Designing a nanobody against a very short patch repair endonuclease

A tyrosine on one of the target's helices lies against the aromatic side chains of the starting nanobody, whose CDR3 loop reaches across to a nearby strand. The target is a very short patch repair endonuclease from a Euryarchaeota archaeon. All structures and binding outcomes here are computed, not measured.

Target sequence: MKLYESPAFRYPDEYLCLVSVMVYRTPPASTPAVRKVMQGNKSKDTAPEIRVRAALREAGFPGYRLHWRIDDEEGRYVCRPDVSYPGRRLAIFVHGCFWHRCPKCDLPLPKSNQDYWKEKFNKNYVRDTTKKAELQRLGWRVLVIWECELPDTRSDELARSLGL

Starting nanobody: QVQLQESGGGLVQAGGSLRLSCAASGNIANALFVGWYRQAPGKERELVAGIDKNGILFYADSVKGRFTISRDNAKNTVYLQMNSLKPEDTAVYYCAVDIYYPGTRFESYFYWGQGTQVTVSS

The predicted pose of the binder on its target:
């Protein structure tokens, strides 16, 4: 059974076993594979974030800020991008493909606990889109790097693609 | 630059229907996301319905079974069919798209329409 009906495609069922391990219950941190998945969901200093930071340094752009606080014109909090160059008004978000629903990876929704995952992903969508819209209103460029793109991207290519 | 223009809002009695349309000035066929948000007075803007690049549909729990999002790529338009309307659906409805900036790989822009008022009377 499809998780969502789409006019363009259907998701393969075999994707659901990986997602079910992450979704169905909070896995115990008792195995290296499960522990790695749980650590990959932390809110900052994720493995993809560390990889992006290293690539930026290697490409000659070490002057980034991490989790730099950005406020609106009234001083109200907007967000802390994973990586930023505030002098350039450049905000970079490094997204995990499962949690932020990468459009390129085409990861299916889990077959089990669909209501839980739909609600979780909807909240992430709203939060991600609200932060982006507010930053752009404030004159920031907002770039999203998906974790799936990092293995195929050289440091100089990454910096060029970010407009550095 | 993409400009979005909503239409189809208005006043309707509870139980009625409205169809919102969102015409885009630029090609949105390859958008990362197209959707509808709403904001009632005193509330935060919330996602009502959306379609991501992979065709996955999202609906708020409060509208499931009553609202249907769709798109017509030939007309470059996104629709929201709203059935069985309730007074709680009263809000400004915003069309939104997220689309890649030309010539970039990692940069996309989230564009909003100006909004259309939907008022559901009891």
């Amino acid at each position: 059974m499809k998780l969502y009906e789409s006019p363009a495609f259907r998701y393969p069922d075999e994707y659901l076993c990986l997602v079910s391990v992450m979704v169905y219950r909070t896995p115990p941190a008792s195995t290296p594979a499960v522990r790695k998945v749980m650590q990959g969901n932390k809110s900052k200093d994720t493995a993809p974030e560390i990889r992006v930071r290293a690539a930026l340094r290697e490409a000659g752009f070490p002057g980034y800020r991490l989790h730099w606080r950005i406020d609106d014109e009234e001083g109200r909090y907007v967000c802390r991008p994973d990586v930023s160059y505030p002098g350039r008004r450049l905000a970079i978000f490094v997204h995990g493909c499962f949690w932020h629903r990468c459009p390129k990876c085409d990861l299916p929704l889990p077959k089990s606990n669909q209501d839980y995952w739909k609600e979780k992903f909807n909240k992430n969508y709203v939060r991600d889109t609200t932060k982006k819209a507010e930053l752009q209103r404030l004159g920031w460029r907002v770039l999203v790097i998906w974790e799936c793109e990092l293995p195929d991207t050289r440091s100089d290519e990454l910096a060029r693609s970010l407009g550095l | 630059q993409v400009q979005l223009q909503e239409s189809g809002g208005g006043l309707v009695q509870a139980g009625g229907s409205l169809r919102l349309s969102c015409a885009a000035s630029g090609n949105i066929a390859n958008a990362l996301f197209v959707g509808w948000y709403r904001q009632a007075p005193g509330k935060e803007r919330e996602l009502v319905a959306g379609i991501d690049k992979n065709g996955i549909l999202f609906y708020a729990d409060s509208v499931k079974g009553r609202f249907t999002i769709s798109r017509d790529n030939a007309k470059n338009t996104v629709y929201l069919q709203m059935n069985s309307l309730k007074p709680e659906d009263t809000a400004v409805y915003y069309c939104a798209v997220d689309i890649y900036y030309p010539g970039t790989r990692f940069e996309s822009y989230f564009y909003w329409g100006q909004g259309t008022q939907v008022t559901v009377s009891s």

Residues are numbered sequentially along each chain, not by an antibody scheme. Substitutions are always in the binder, and the residues they contact are the target's.

Trial 1. The substitutions are T104->N, F106->Y and S108->T, all in CDR3. T104 has no steady contact, F106 pairs with the backbone of V144 and lies against a largely hydrophobic patch including L143, I145 and L158, and S108 hydrogen-bonds to K132 and Q136. The predicted outcome is an improvement, and all three are carried forward. N104 now bonds to the backbone of S161, Y106 adds a hydrogen bond to T153, and T108 keeps the serine's bonds. The added polar contacts may explain the gain, though no substitution is isolated.

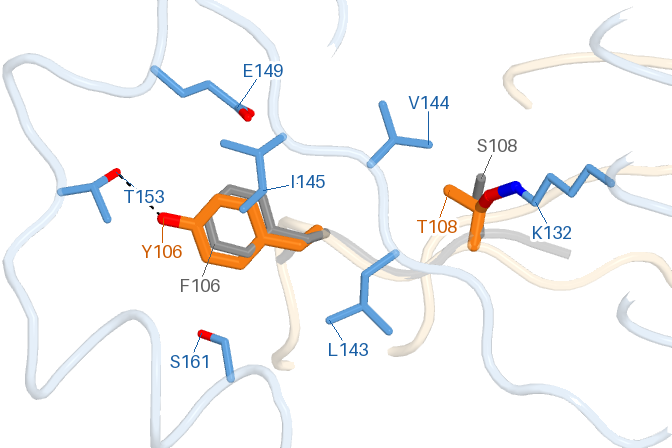
F106->Y and S108->T near target K132, L143 and T153, with old side chains gray, new ones orange and target residues blue. In every panel, a dashed line is a polar contact in that particular model; the discussion ignores those that don't recur across predictions.

Trial 2. F58->L changes a CDR2 ring resting on N122 and Y125, T108->V removes the hydroxyl bonded to K132, and F110->I changes a ring against T129, K132 and A133. Predicted binding is about flat, so the trial 1 design stays. L58 only grazes N122, but V108 pairs with the backbone of V142 and I110 keeps the ring's partners. Losses and gains may cancel.

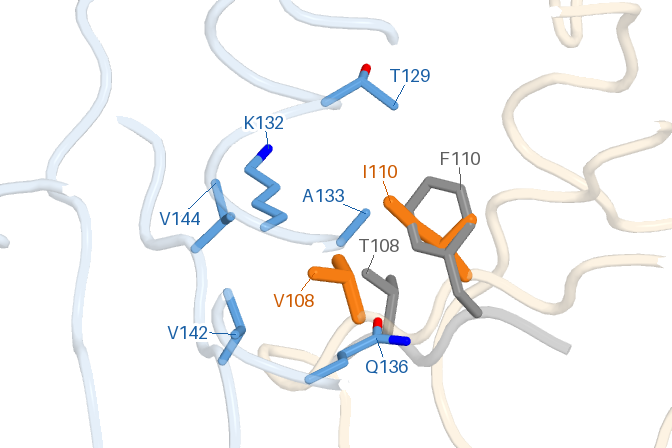
F110->I and T108->V near target T129, K132 and V142.

Trial 3. F33->W enlarges a CDR1 ring on Y125 and T129, D98->I removes a salt bridge to K132, and N104->R replaces the asparagine bonded to S161. The model expects far weaker binding than for the best design so far. It finds no reliable pose, so contacts cannot explain the result, though crowding by tryptophan is one possibility.

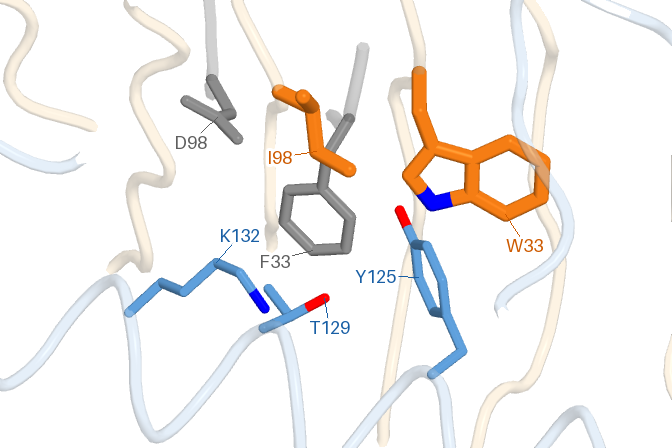
F33->W and D98->I near target Y125, T129 and K132.

Trial 4. F58->A trims the ring on N122 and Y125, N104->Q lengthens the side chain bonded to S161, and Y106->F removes the hydroxyl bonded to T153. Together they are predicted to disfavor binding. Both hydrogen bonds disappear, and A58 no longer reaches N122. This fits a role for the bonds gained in trial 1, although the lost ring could also be responsible.

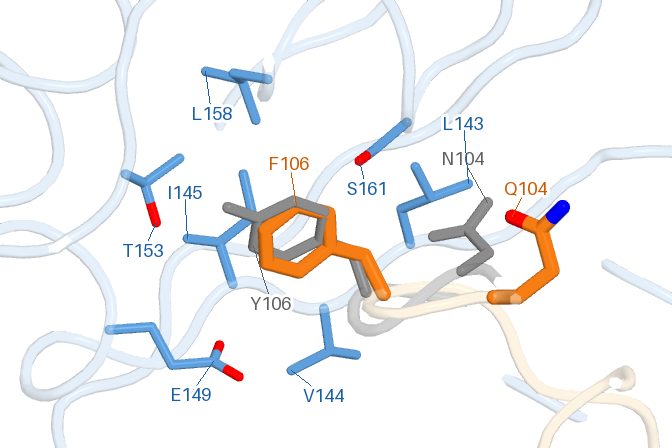
Y106->F and N104->Q near target L143, T153 and S161.

Trial 5. Three rings change: F58->L beside Y125, Y106->T on the hydrophobic patch, and F110->Y beside T129 and A133. The computed outcome is a steep decline, with no dependable pose. Since L58 was tolerated in trial 2, suspicion falls on the other two, and threonine is probably too short to cover the patch.

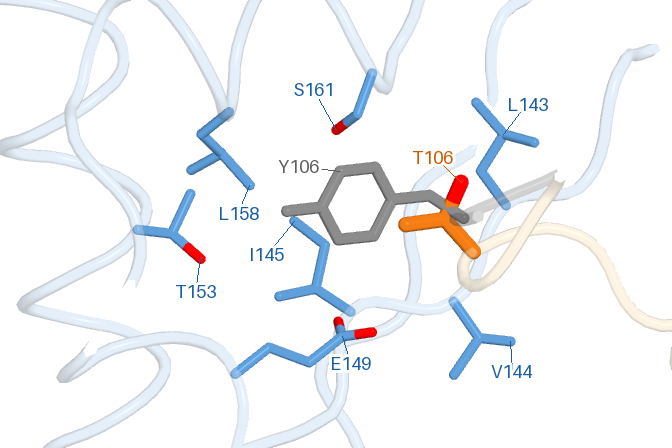
Y106->T near target L143, I145 and L158.

Trial 6. D98->Y and E107->Y replace the acids paired with K132 and R141, while F110->N replaces the ring against T129, K132 and A133. Predicted binding is sharply down, and the model cannot place the binder with confidence. Giving up the salt bridges along with a nonpolar surface may be too much at once.

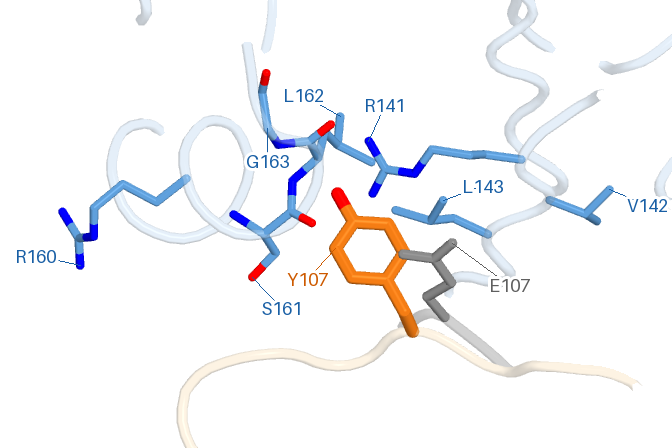
E107->Y, laid onto the earlier design's pose, near target R141, L143 and S161.

Trial 7. The lone substitution is F33->N, replacing the ring on Y125 and T129. The variant is predicted to bind far more tightly and becomes the best design so far. N33 hydrogen-bonds to Y125 while still lying against it, and the binder's framework residues Y37 and L47 gain contact with T129 and Y125, respectively. The smaller, polar side chain probably gives the tyrosine a partner and lets the framework settle against the helix.

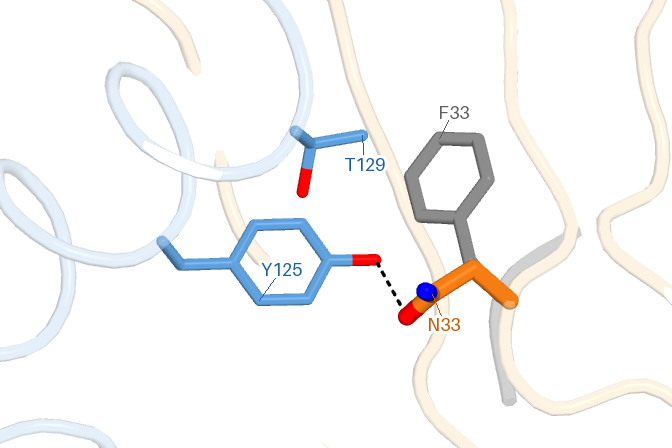
F33->N near target Y125 and T129.

Trial 8. F58->I changes the ring on N122 and Y125, N104->D puts a charge beside S161, and F110->I changes the ring on T129, K132 and A133. The model predicts that this set disfavors binding. D104 still bonds to S161, though no longer to its backbone, while I58 loses N122 and I110 loses T129. Thinner coverage of the helix may contribute.

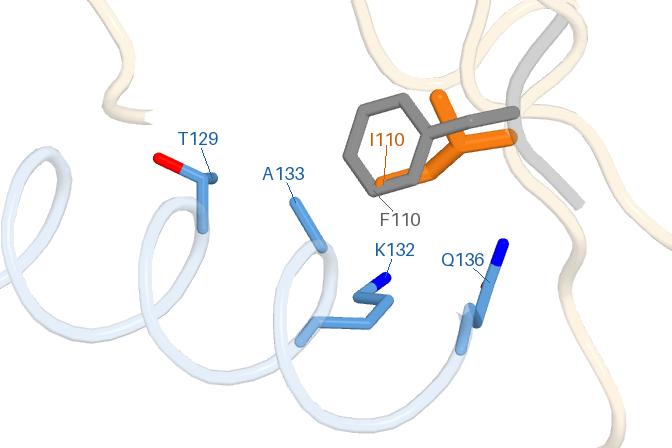
F110->I near target T129, K132, A133 and Q136.

Trial 9. L32->S changes a CDR1 residue touching P103, R105->Y removes a salt bridge to E157 and a bond to D152, and E107->D shortens the acid paired with R141. The predicted outcome is a large decline. D107 keeps its salt bridge, but S32 loses contact. Y105 lies against I145 and L158, and the binder's N104 leaves S161, suggesting that a second ring at this patch displaces the loop.

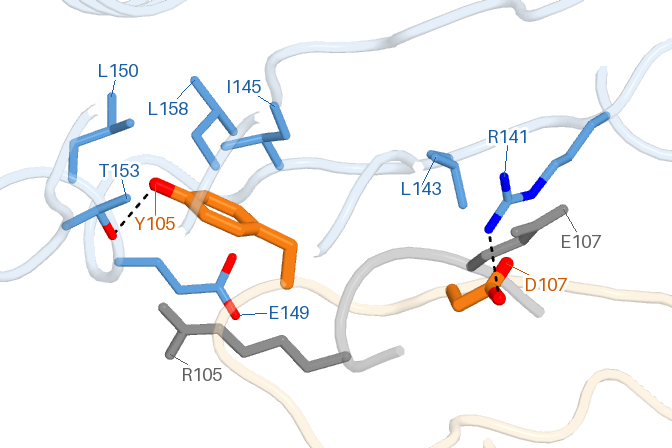
R105->Y and E107->D near target R141, I145 and L158.

Trial 10. D98->L and R105->P give up salt bridges to K132 and E157, while I99->M changes a residue with no steady contact. Predicted binding is up, and all three are kept. L98 and M99 make no lasting contact and P105 only brushes S161, but the binder's T108 now pairs with the backbone of V142. Proline may stiffen the loop in a shape that suits the strand, although the credit cannot be divided. Neither salt bridge appears essential.

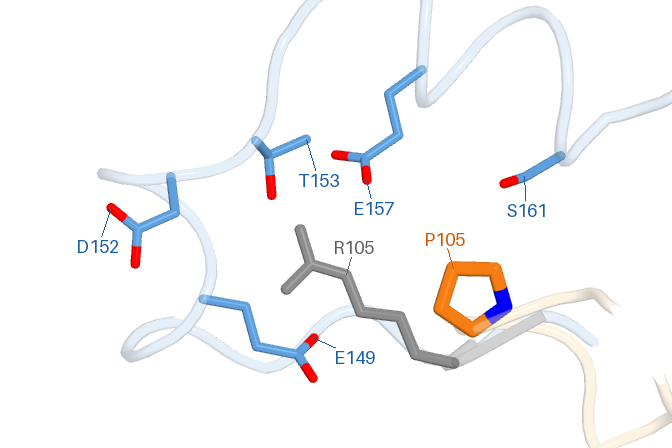
R105->P near target D152, E157 and S161.

Trial 11. N54->Y replaces a CDR2 hydrogen bond to the target's D106, E107->S removes the salt bridge to R141, and Y109->R replaces a ring on Q136. The variant is expected to bind far less tightly than the best design so far, and no credible pose emerges. Removing an acid and adding an arginine may suit this region poorly, given the target's basic K132 and R141.

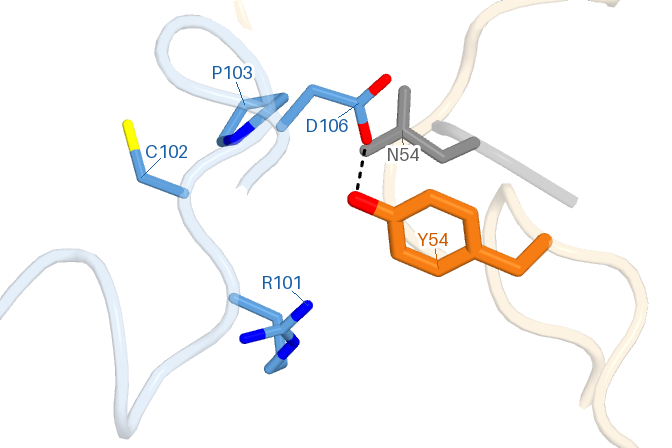
N54->Y near target C102, P103 and D106.

Trial 12. N104->I removes the amide bonded to S161, Y106->G strips the ring from the hydrophobic patch, and E107->W replaces the partner of R141. These are predicted to disfavor binding strongly. I104 touches E149 and T153, G106 keeps only its backbone pairing with V144, and W107 rests on L143 without a salt bridge. The binder's P105 moves onto the patch but apparently cannot compensate.

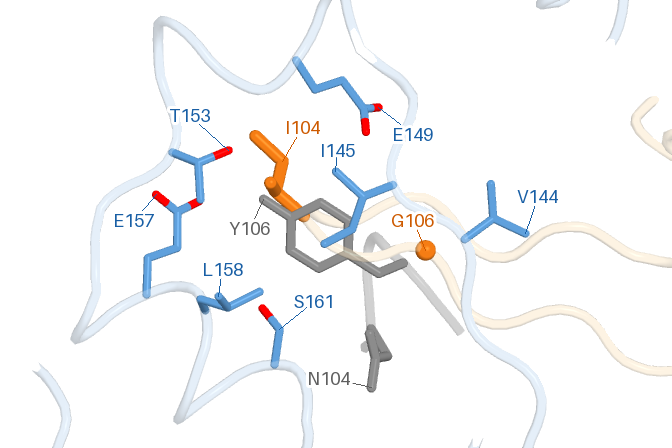
Y106->G and N104->I near target V144, I145, T153 and S161.

Trial 13. N54->Y changes the partner of the target's D106, Y59->N changes a residue whose backbone bonds to N122, and Y106->A removes the ring on L143, I145 and L158. The computed outcome is a severe decline, without a trustworthy pose. An uncovered patch is a plausible cause, but Y54 also appeared in trial 11 and may share the blame.

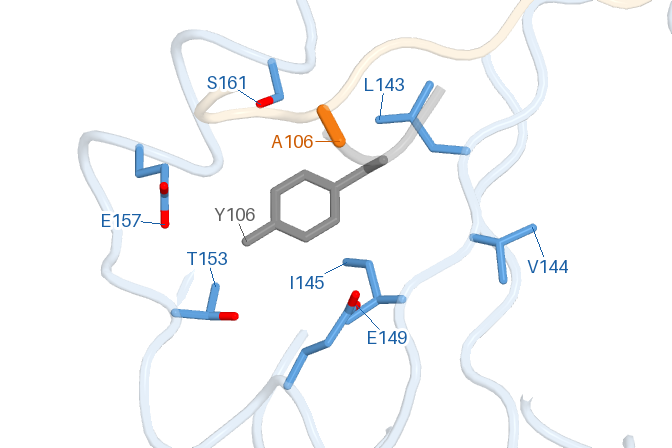
Y106->A, laid onto the earlier design's pose, near target L143, I145 and T153.

Trial 14. F58->S removes the ring on F121, N122 and Y125, Y106->R puts a charge on the hydrophobic patch, and E107->G removes the partner of R141. Predicted binding is far down, and the binder finds no settled position. Weakening its hold on both helix and strand is the likely reason.

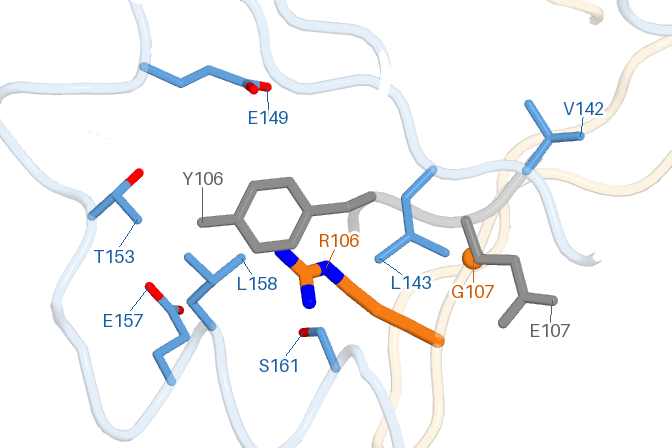
Y106->R and E107->G, laid onto the earlier design's pose, near target L143, E157 and L158.

Trial 15. G50->F adds bulk where CDR2 only grazes Y125, Y109->S removes the ring on Q136, and F110->Y adds a hydroxyl to the ring against T129, K132, A133 and Q136. The variant is predicted to bind far less tightly. F50 lies against Y125, but the binder's N33 and L47 lose that residue, suggesting that the new ring crowds them out. S109 scarcely reaches Q136, and Y110 loses K132.

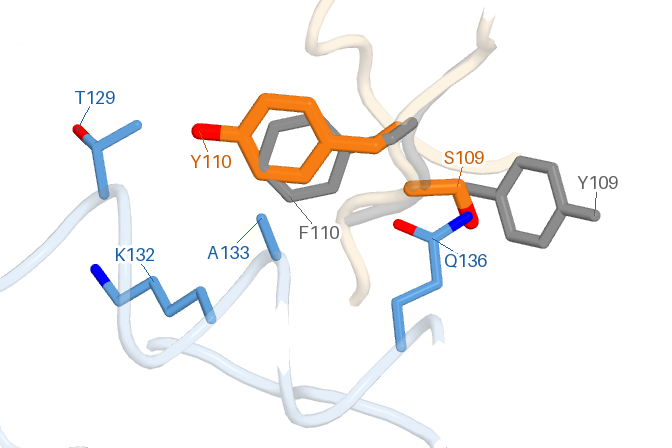
F110->Y and Y109->S near target T129, K132, A133 and Q136.

The best design overall comes from trial 10 and carries F33->N, D98->L, I99->M, T104->N, R105->P, F106->Y and S108->T. Its modelled interface is confident, and its predicted binding is far better than that of the start.

Final nanobody: QVQLQESGGGLVQAGGSLRLSCAASGNIANALNVGWYRQAPGKERELVAGIDKNGILFYADSVKGRFTISRDNAKNTVYLQMNSLKPEDTAVYYCAVLMYYPGNPYETYFYWGQGTQVTVSS

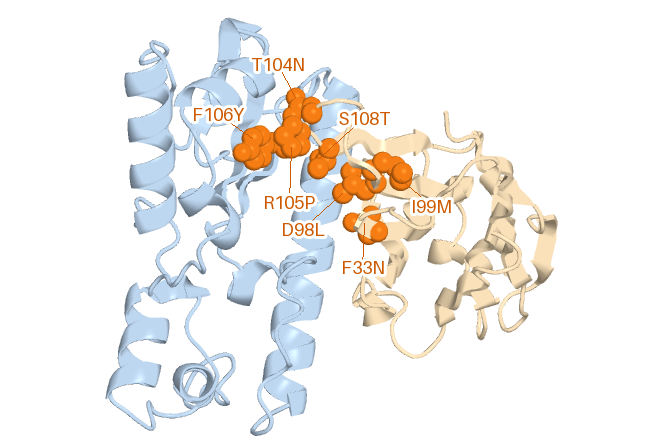
The final complex, with the target pale blue, the binder pale orange and side chains that differ from the start as orange spheres.

Along the target's helix, the predictions favor a small hydrogen-bonding asparagine at binder position 33 beside Y125, the only preference tested alone. They also favor keeping phenylalanine at binder positions 58 and 110, although aliphatic replacements were tolerated in one combination. At the strand, they favor tyrosine at binder position 106, covering the target's L143, I145 and L158 and bonding to T153. Around it, the binder's N104 bonds to S161, E107 pairs with R141, and the CDR3 backbone runs along V142 and V144. Binder positions 98 and 105 need no charge. The predictions argue against large rings at binder positions 33, 50 and 105, a small or charged residue at 106, and loss of the acid at 107, though most of that evidence comes from combined substitutions.